# Designing a minibinder for a SUKH-3 immunity protein

The target is the SUKH-3 immunity protein of a toxin-antitoxin system from Eubacteriales.

Target sequence: MNDITLKRLEESGWFLDRKINIKEIKEIYEQRGFVLIDIVQRFLENYGMLEFKFPKKGSPFNTIETVSFNPFSALGNNIRKEFFNKILEEFPEVQEIEENEFYPIGEIARGNMILLMTNEGKFFSYTDGCLVKNGENISDMLDCVVGEIYLPFIYD

Starting binder sequence: LEEEKEKALEALHKRMNAVFKVLKKELHKVLKKVREKFKEKGDEEELEKTISKVKYFFYLIRMQLKSIFRPQFDAIEDYYDELEEELEN

Computed backbone of the complex, before any changes:
């Protein structure tokens, strides 16, 4: 993990042994049809409810980036497990490579994209017809969306 | 009222998707020109780097457009919700 990423992470209130109570988070996932698996649960216990704001690197619009690991905002008012089936329809190449259960764990791009963790511990972000890959693991995802160390892979 | 609300949201969705379709066409047009230019130079590493930068620039534009449309969706929701409350009271 890059030093810039770690600095931003610590400034958000993260520390290595952080563990939040996720009882209410578990309840909303269940209401929306998800069966929360261990790797997603551990991610949310350590990183859940963190928020990040910083000047967007390389933006021609002078944008302040907002990233959050907030499952309540990611699920919004009405998102259910079946909502993400359309990712597999729009981007079948993702299905071939990975087990394709998507857990909404946050938002990126000022709330314009839902940040997803898969059943294999990989990270994607999605909005209507736009899919990007943020990382193969937690460290790579953090370097992508928090540290801005490298660009996401953009499916088109 | 609920049917009118859904109709308005669907119409806005169609407008947004039409804009994204134009943006995608422009992206592909630019990528075609980039590939033609680098075909002359033959530098595959520089080609892939440029493609990634172009895709990222269009991604940033797409996110800016989403930020423009989101308040419009919210306004439609709020308008019909307020109207529904007035009719029930």
């Amino acid at each position: 993990m890059n030093d810039i990423t770690l600095k931003r992470l610590e400034e958000s209130g993260w520390f290595l042994d952080r563990k939040i109570n996720i009882k209410e988070i578990k309840e909303i996932y269940e209401q929306r049809g998800f069966v929360l698996i261990d790797i997603v649960q551990r991610f949310l216990e350590n990183y859940g409810m963190l928020e990040f704001k910083f000047p967007k690197k390389g933006s021609p619009f002078n944008t302040i980036e907002t990233v959050s690991f907030n499952p309540f905002s990611a699920l919004g008012n009405n998102i259910r497990k079946e909502f993400f089936n359309k990712i597999l329809e729009e981007f079948p190449e993702v299905q071939e490579i990975e087990e394709n259960e998507f857990y909404p764990i946050g938002e990126i791009a000022r709330g314009n994209m839902i940040l997803l963790m898969t059943n294999e511990g990989k990270f994607f972000s999605y909005t209507d017809g736009c899919l990007v890959k943020n990382g193969e693991n937690i460290s790579d995802m953090l370097d992508c969306v928090v540290g801005e160390i490298y660009l996401p892979f953009i499916y088109d | 009222l609920e049917e009118e609300k859904e109709k308005a949201l669907e119409a806005l969705h169609k407008r947004m998707n039409a804009v994204f379709k134009v943006l995608k066409k422009e992206l592909h047009k630019v990528l075609k020109k980039v590939r033609e230019k680098f075909k002359e130079k033959g530098d595959e590493e520089e080609l892939e780097k440029t493609i990634s930068k172009v895709k990222y620039f269009f991604y940033l534009i797409r996110m800016q457009l989403k930020s423009i449309f989101r308040p419009q969706f919210d306004a439609i929701e709020d308008y019909y919700d307020e109207l529904e409350e007035e009719l029930e009271n």

Every structure and change in binding described here is a computer prediction, not a laboratory measurement.

## Helix 2 and the target surface around N112

What does R70→N, on the binder's helix 2, do? The variant scores about level with the start, which remains the working design. R70 hydrogen-bonds to target N112 and the backbone of target R110 and G111. The shorter asparagine reaches only N112, and binder K66 also loses its hydrogen bond to target T127, so these bonds seem dispensable.

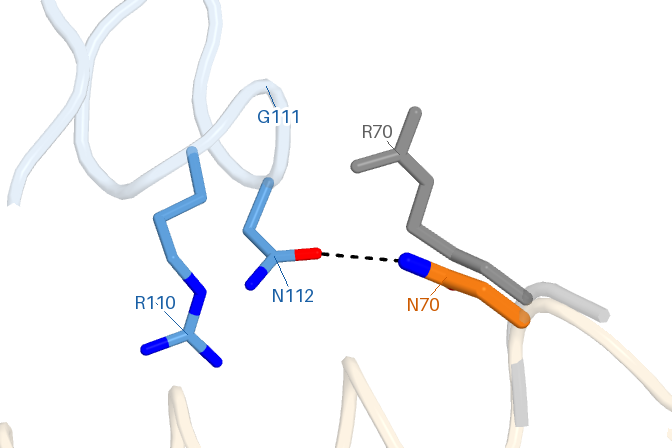
R70→N beside target R110, G111 and N112, with the old side chain gray, the new one orange and target residues blue. Dashes in these pictures mark polar contacts in a single prediction; a bond that most other predictions lack is treated as absent in the text.

How does helix 2 take S52→G/L60→E/M63→V/K66→P? This version is predicted to bind far more weakly and is dropped. E60 forms salt bridges with target K56 and R110, but P66 loses target T127 and only grazes target N112. Proline and glycine both tend to destabilize helices, a plausible cause, though this round cannot single out one mutation.

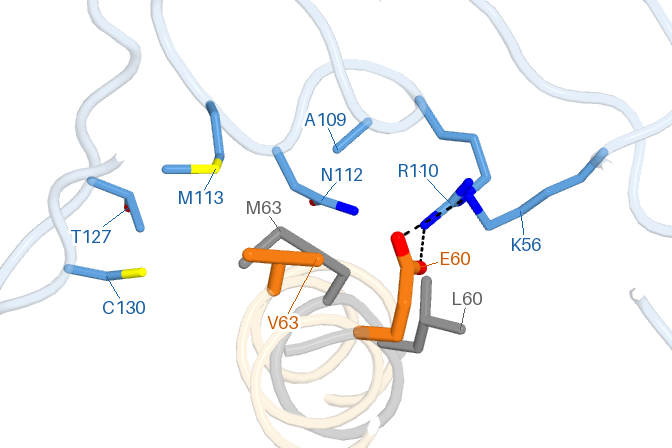
M63→V and L60→E with target K56, A109, R110, N112 and M113.

What about H13→R/N17→Q/L65→F/R70→K, spread over helices 1 and 2? Predicted binding hardly moves, and the working design stays. R13 gains a salt bridge to target D128, while K70 gives up the arginine's hydrogen bonds around target R110. Gain and loss may cancel, or both may be small. Neither Q17 nor F65 steadily touches the target.

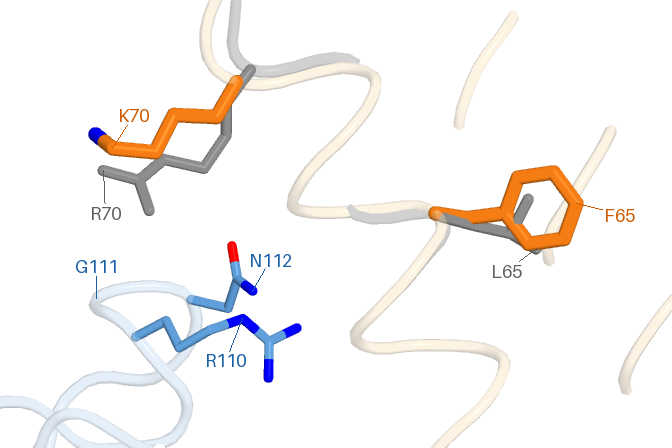
R70→K and L65→F, shown with target R110, G111 and N112.

Does a big aromatic on helix 2, Q64→W, make a difference? It scores about the same and is not kept. Tryptophan rests against target F61 just as glutamine does, and its extra surface finds no new partner.

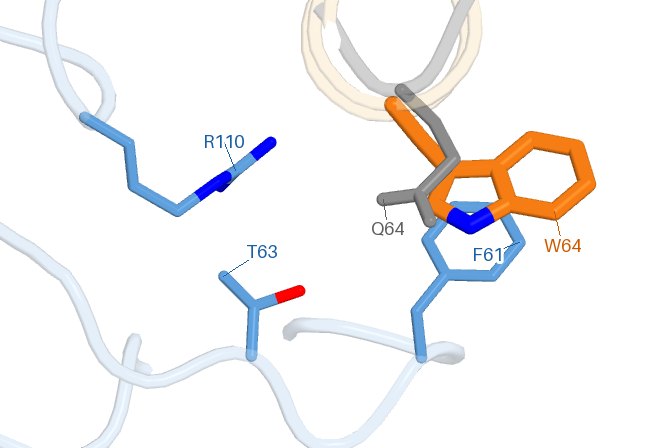
Q64→W near target F61, T63 and R110.

## The patch around target M113 and its neighbors

What happens with M63→K on helix 2? The result is a far poorer predicted binder, and methionine stays. M63 lies against target A109 and M113 while its backbone hydrogen-bonds to target R110 and N112. The lysine variant cannot be placed reliably on the target, so its contacts are unknown. A likely explanation is the cost of burying a charge against nonpolar side chains, close to the positive R110.

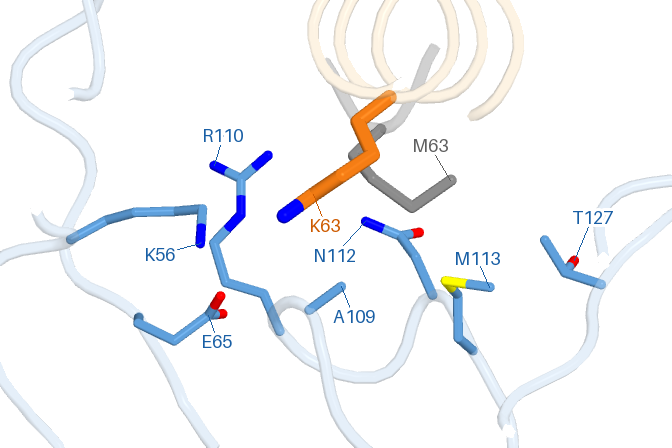
M63→K with target A109, R110, N112 and M113.

And Y59→W, one helical turn earlier? This variant is predicted to bind more tightly and becomes the working design. Tyrosine touches target M113, C130, V132 and I154. Tryptophan leaves C130, keeps the others and adds target I108 and A109, suggesting that its larger ring system covers this hydrophobic patch better. Nearby, binder Y56 gains a hydrogen bond to the backbone of target K57, and binder L60 settles against target K56.

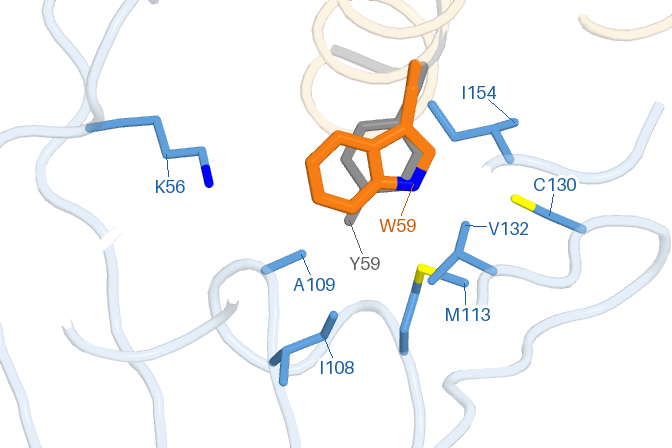
Y59→W among target I108, A109, M113, C130, V132 and I154.

Does removing a helix 2 charge with K66→M matter? The prediction is essentially unchanged, so lysine stays. Methionine still leans on target N112 but loses the packing and hydrogen bond with target T127. As in the first round, that bond appears to contribute little.

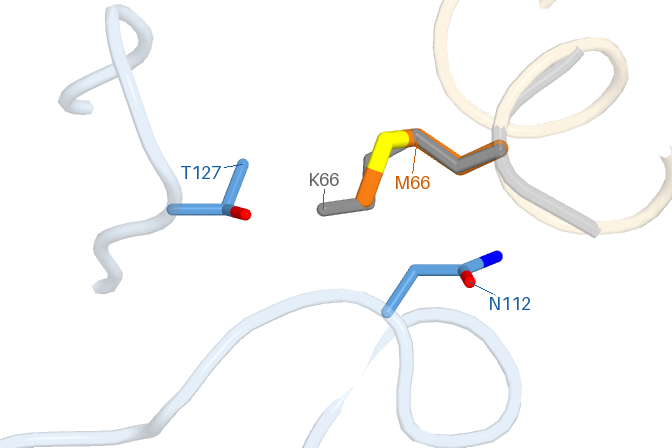
K66→M beside target N112 and T127.

How does K55→Y/R62→Y/M63→I/K66→T, all on helix 2, fare? It scores below the working design and is set aside. Y55 trades a salt bridge with target D156 for a hydrogen bond and packing, and Y62 preserves the arginine's contacts. I63 still meets target A109 and M113, but hydrogen bonds from binder positions 63 and 67 to target N112 disappear, and T66 misses target T127. Isoleucine and threonine branch near the backbone and may suit this helix poorly, though neither is tested alone.

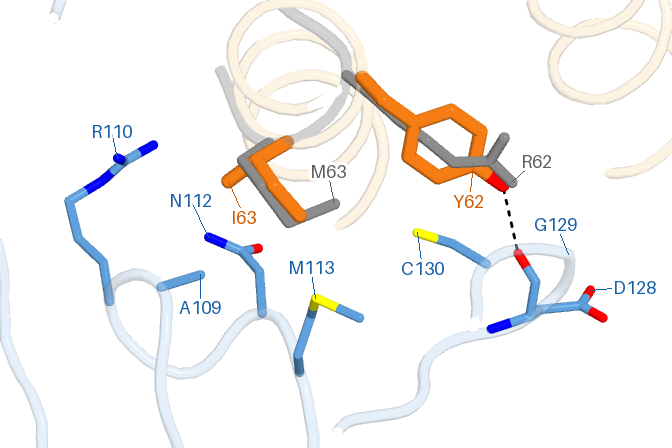
M63→I and R62→Y with target A109, N112, M113, D128 and C130.

## The target loops at R110, F61 and L151

What comes of N17→L/Q64→H/S67→D/R70→K? The combination is a better predicted binder, and all its mutations enter the working design. On helix 1, L17 packs against target D128, where asparagine has no stable contact. On helix 2, D67 turns serine's hydrogen bond with target R110 into a salt bridge and still bonds to target N112. H64 stays on target F61, and K70 holds the backbone of target R110. The charge pair and the leucine contact are plausible contributors, but the credit belongs to the set.

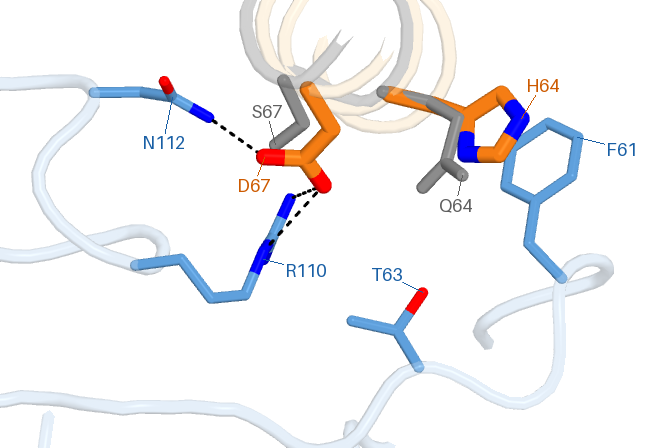
Q64→H and S67→D facing target F61, T63, R110 and N112.

Where does E48→Q/L60→H/H64→R/K70→R take helix 2? It is predicted to bind more weakly and is discarded. Position 48 remains off the interface, H60 still meets target K56, and R70 adds a hydrogen bond to target N112. However, R64 only brushes target F61, binder F57 loses target P60, and binder W59 loses target I108. Looser packing may outweigh the added bond.

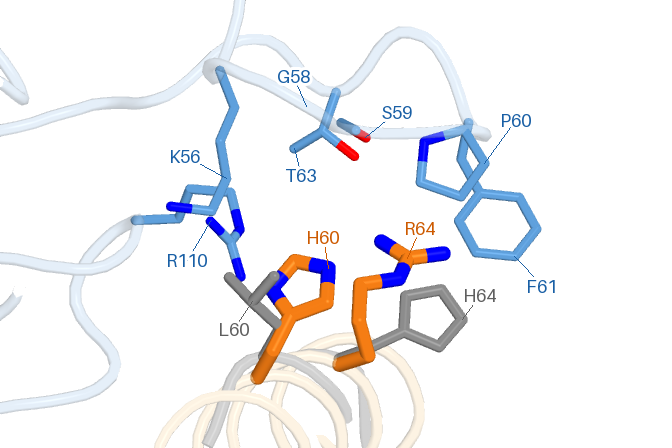
L60→H and H64→R near target K56, P60, F61 and R110.

What is the effect of L27→M/K53→G/F57→N/K66→P, the first on helix 1 and the rest on helix 2? The variant scores far below the working design, which stands. M27 barely reaches the target, and G53 has no steady contact. N57 loses the phenylalanine's packing on target P60, and P66 loses target T127. Since methionine at 66 gives up T127 without penalty, a disrupted helix or the missing aromatic ring is a likelier cause.

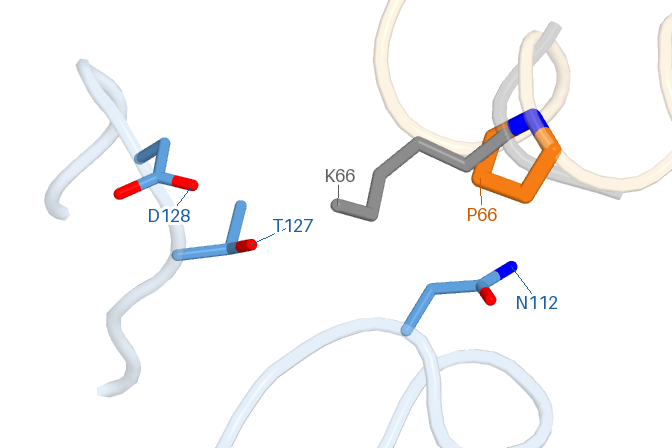
K66→P with target N112, T127 and D128.

Does reversing a helix 2 charge with K53→E change anything? Predicted binding stays about where it is, and the mutation is not adopted. Either side chain merely skims target L151, which fits a peripheral position where charge matters little.

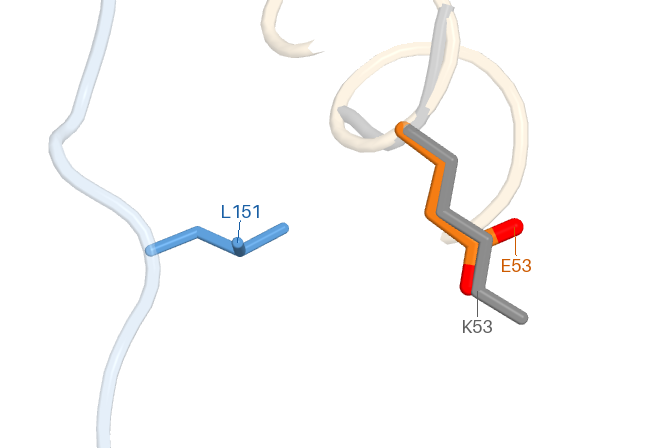
K53→E beside target L151.

And the opposite reversal farther along, D67→K? That makes a poorer predicted binder, so aspartate remains. Lysine packs against target R110 and bonds to its backbone, but the salt bridge and the hydrogen bond to target N112 are gone. This single mutation supports the idea that a negative side chain suits the target's arginine better than a positive one.

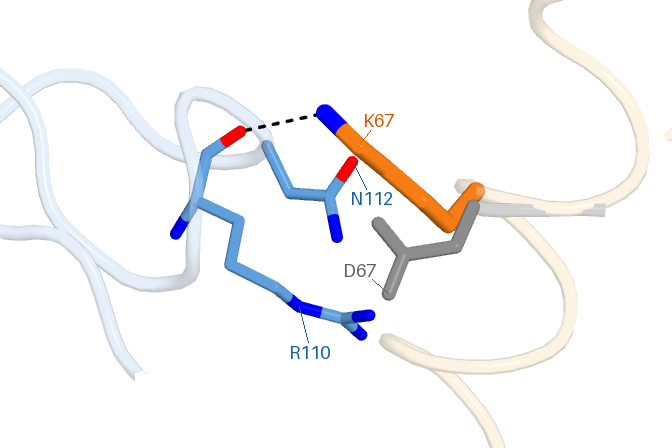
D67→K next to target R110 and N112.

## Target D128 and the neighboring surface

How does R62→E, also on helix 2, compare? It scores on a par with the working design, which is retained. Glutamate keeps the packing on target C130 but cannot donate the arginine's hydrogen bond to the backbone of target D128. Neither that bond nor the positive charge looks essential.

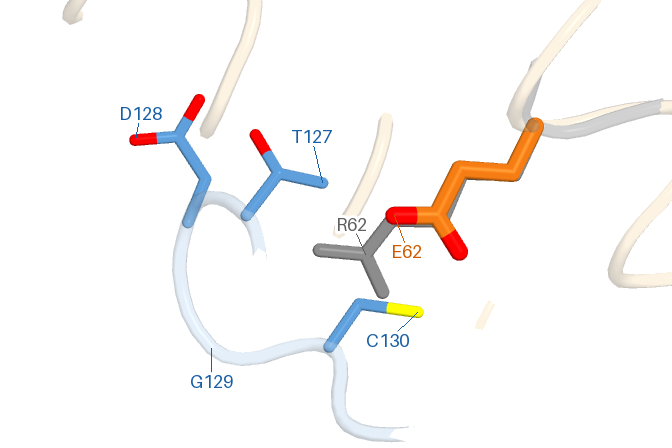
R62→E with target T127, D128, G129 and C130.

What follows from K53→M/Y56→I/R62→V/M63→H along the same helix? This design is predicted to bind far more weakly and goes no further. M53 has no steady partner. I56 keeps target L151 but loses target P152 and K57, and V62 scarcely reaches target C130. H63 stays on target A109 and M113 and even bonds to target R110, yet puts a polar ring on a nonpolar spot. Given the tolerated single changes at 53 and 62, suspicion falls mainly on 56 and 63.

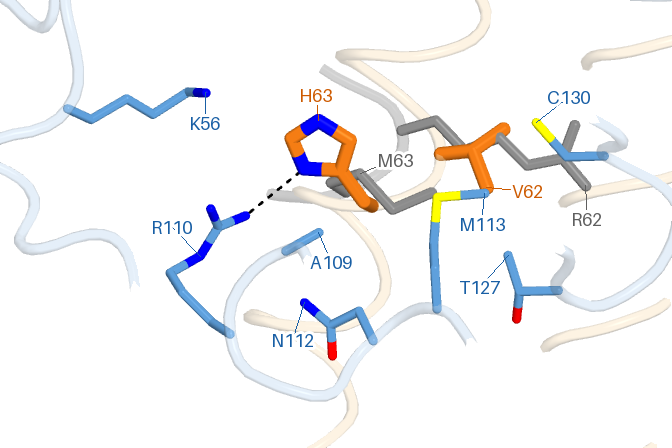
M63→H and R62→V with target A109, R110, M113, T127 and C130.

What does M16→H do on helix 1? It scores below the working design, so methionine is kept. M16 only grazes target D128, and histidine makes no stable contact, so the position's own contacts explain little. However, binder H13 loses its hydrogen bond to target D128, and binder L17 its packing there. Methionine may help hold those neighbors in place.

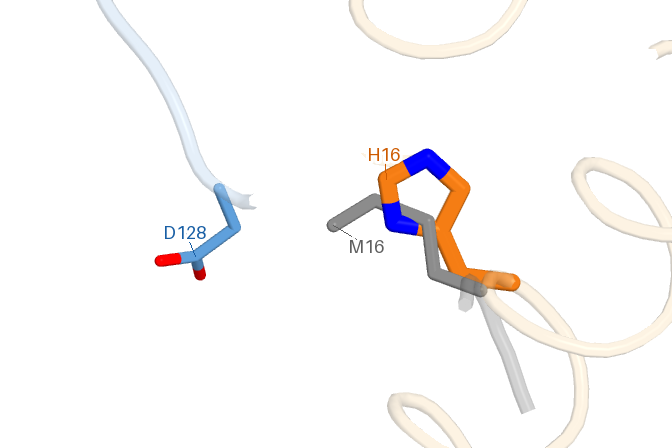
M16→H near target D128.

How does H13→Y/K24→R/Y56→K/W59→Q turn out? It is a far poorer predicted binder and is not carried forward. On helix 1, Y13 and R24 reproduce the old contacts. On helix 2, K56 loses the tyrosine's hold on target K57, L151 and P152, while Q59 keeps target I154 but leaves target I108, A109 and M113. Binder F57 and I61 also come away from target P60 and F61. Replacing the aromatics with flexible polar side chains probably strips away much of the hydrophobic contact, though their effects are not separated.

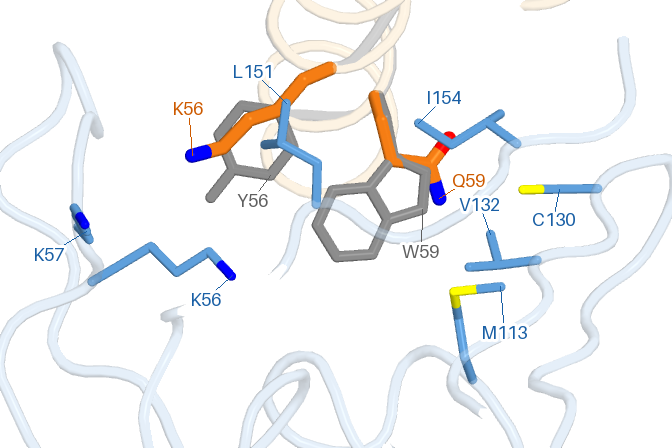
W59→Q and Y56→K with target K57, M113, L151 and I154.

## The whole interface

The best design overall carries N17→L/Y59→W/Q64→H/S67→D/R70→K and is predicted to bind more tightly than the start, with a confidently modelled interface.

Final binder sequence: LEEEKEKALEALHKRMLAVFKVLKKELHKVLKKVREKFKEKGDEEELEKTISKVKYFFWLIRMHLKDIFKPQFDAIEDYYDELEEELEN

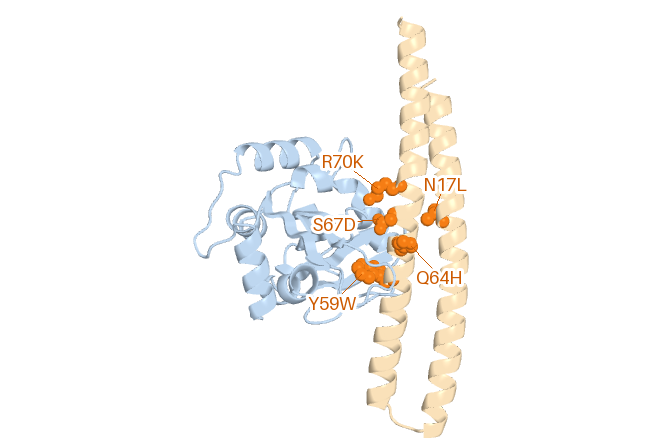
The final complex, with the target pale blue, the binder pale orange and side chains that differ from the start as orange spheres.

The predictions favor a hydrophobic center on helix 2, with tryptophan at 59 and methionine at 63 covering target A109 and M113. Beside it, they prefer aspartate to lysine at 67, opposite target R110, and on helix 1 they prefer methionine to histidine at 16. Single mutations back each of these choices. Combined mutations suggest, less firmly, aromatics at binder positions 56 and 57 against target P152 and P60, and leucine at 17 against target D128.

Binder positions 53, 62, 64, 66 and 70 each accept at least one substitution with little predicted effect, sometimes despite a lost hydrogen bond. The predictions disfavor lysine at 63 or 67, along with combinations that replace the central aromatics with polar residues or put proline and glycine into helix 2.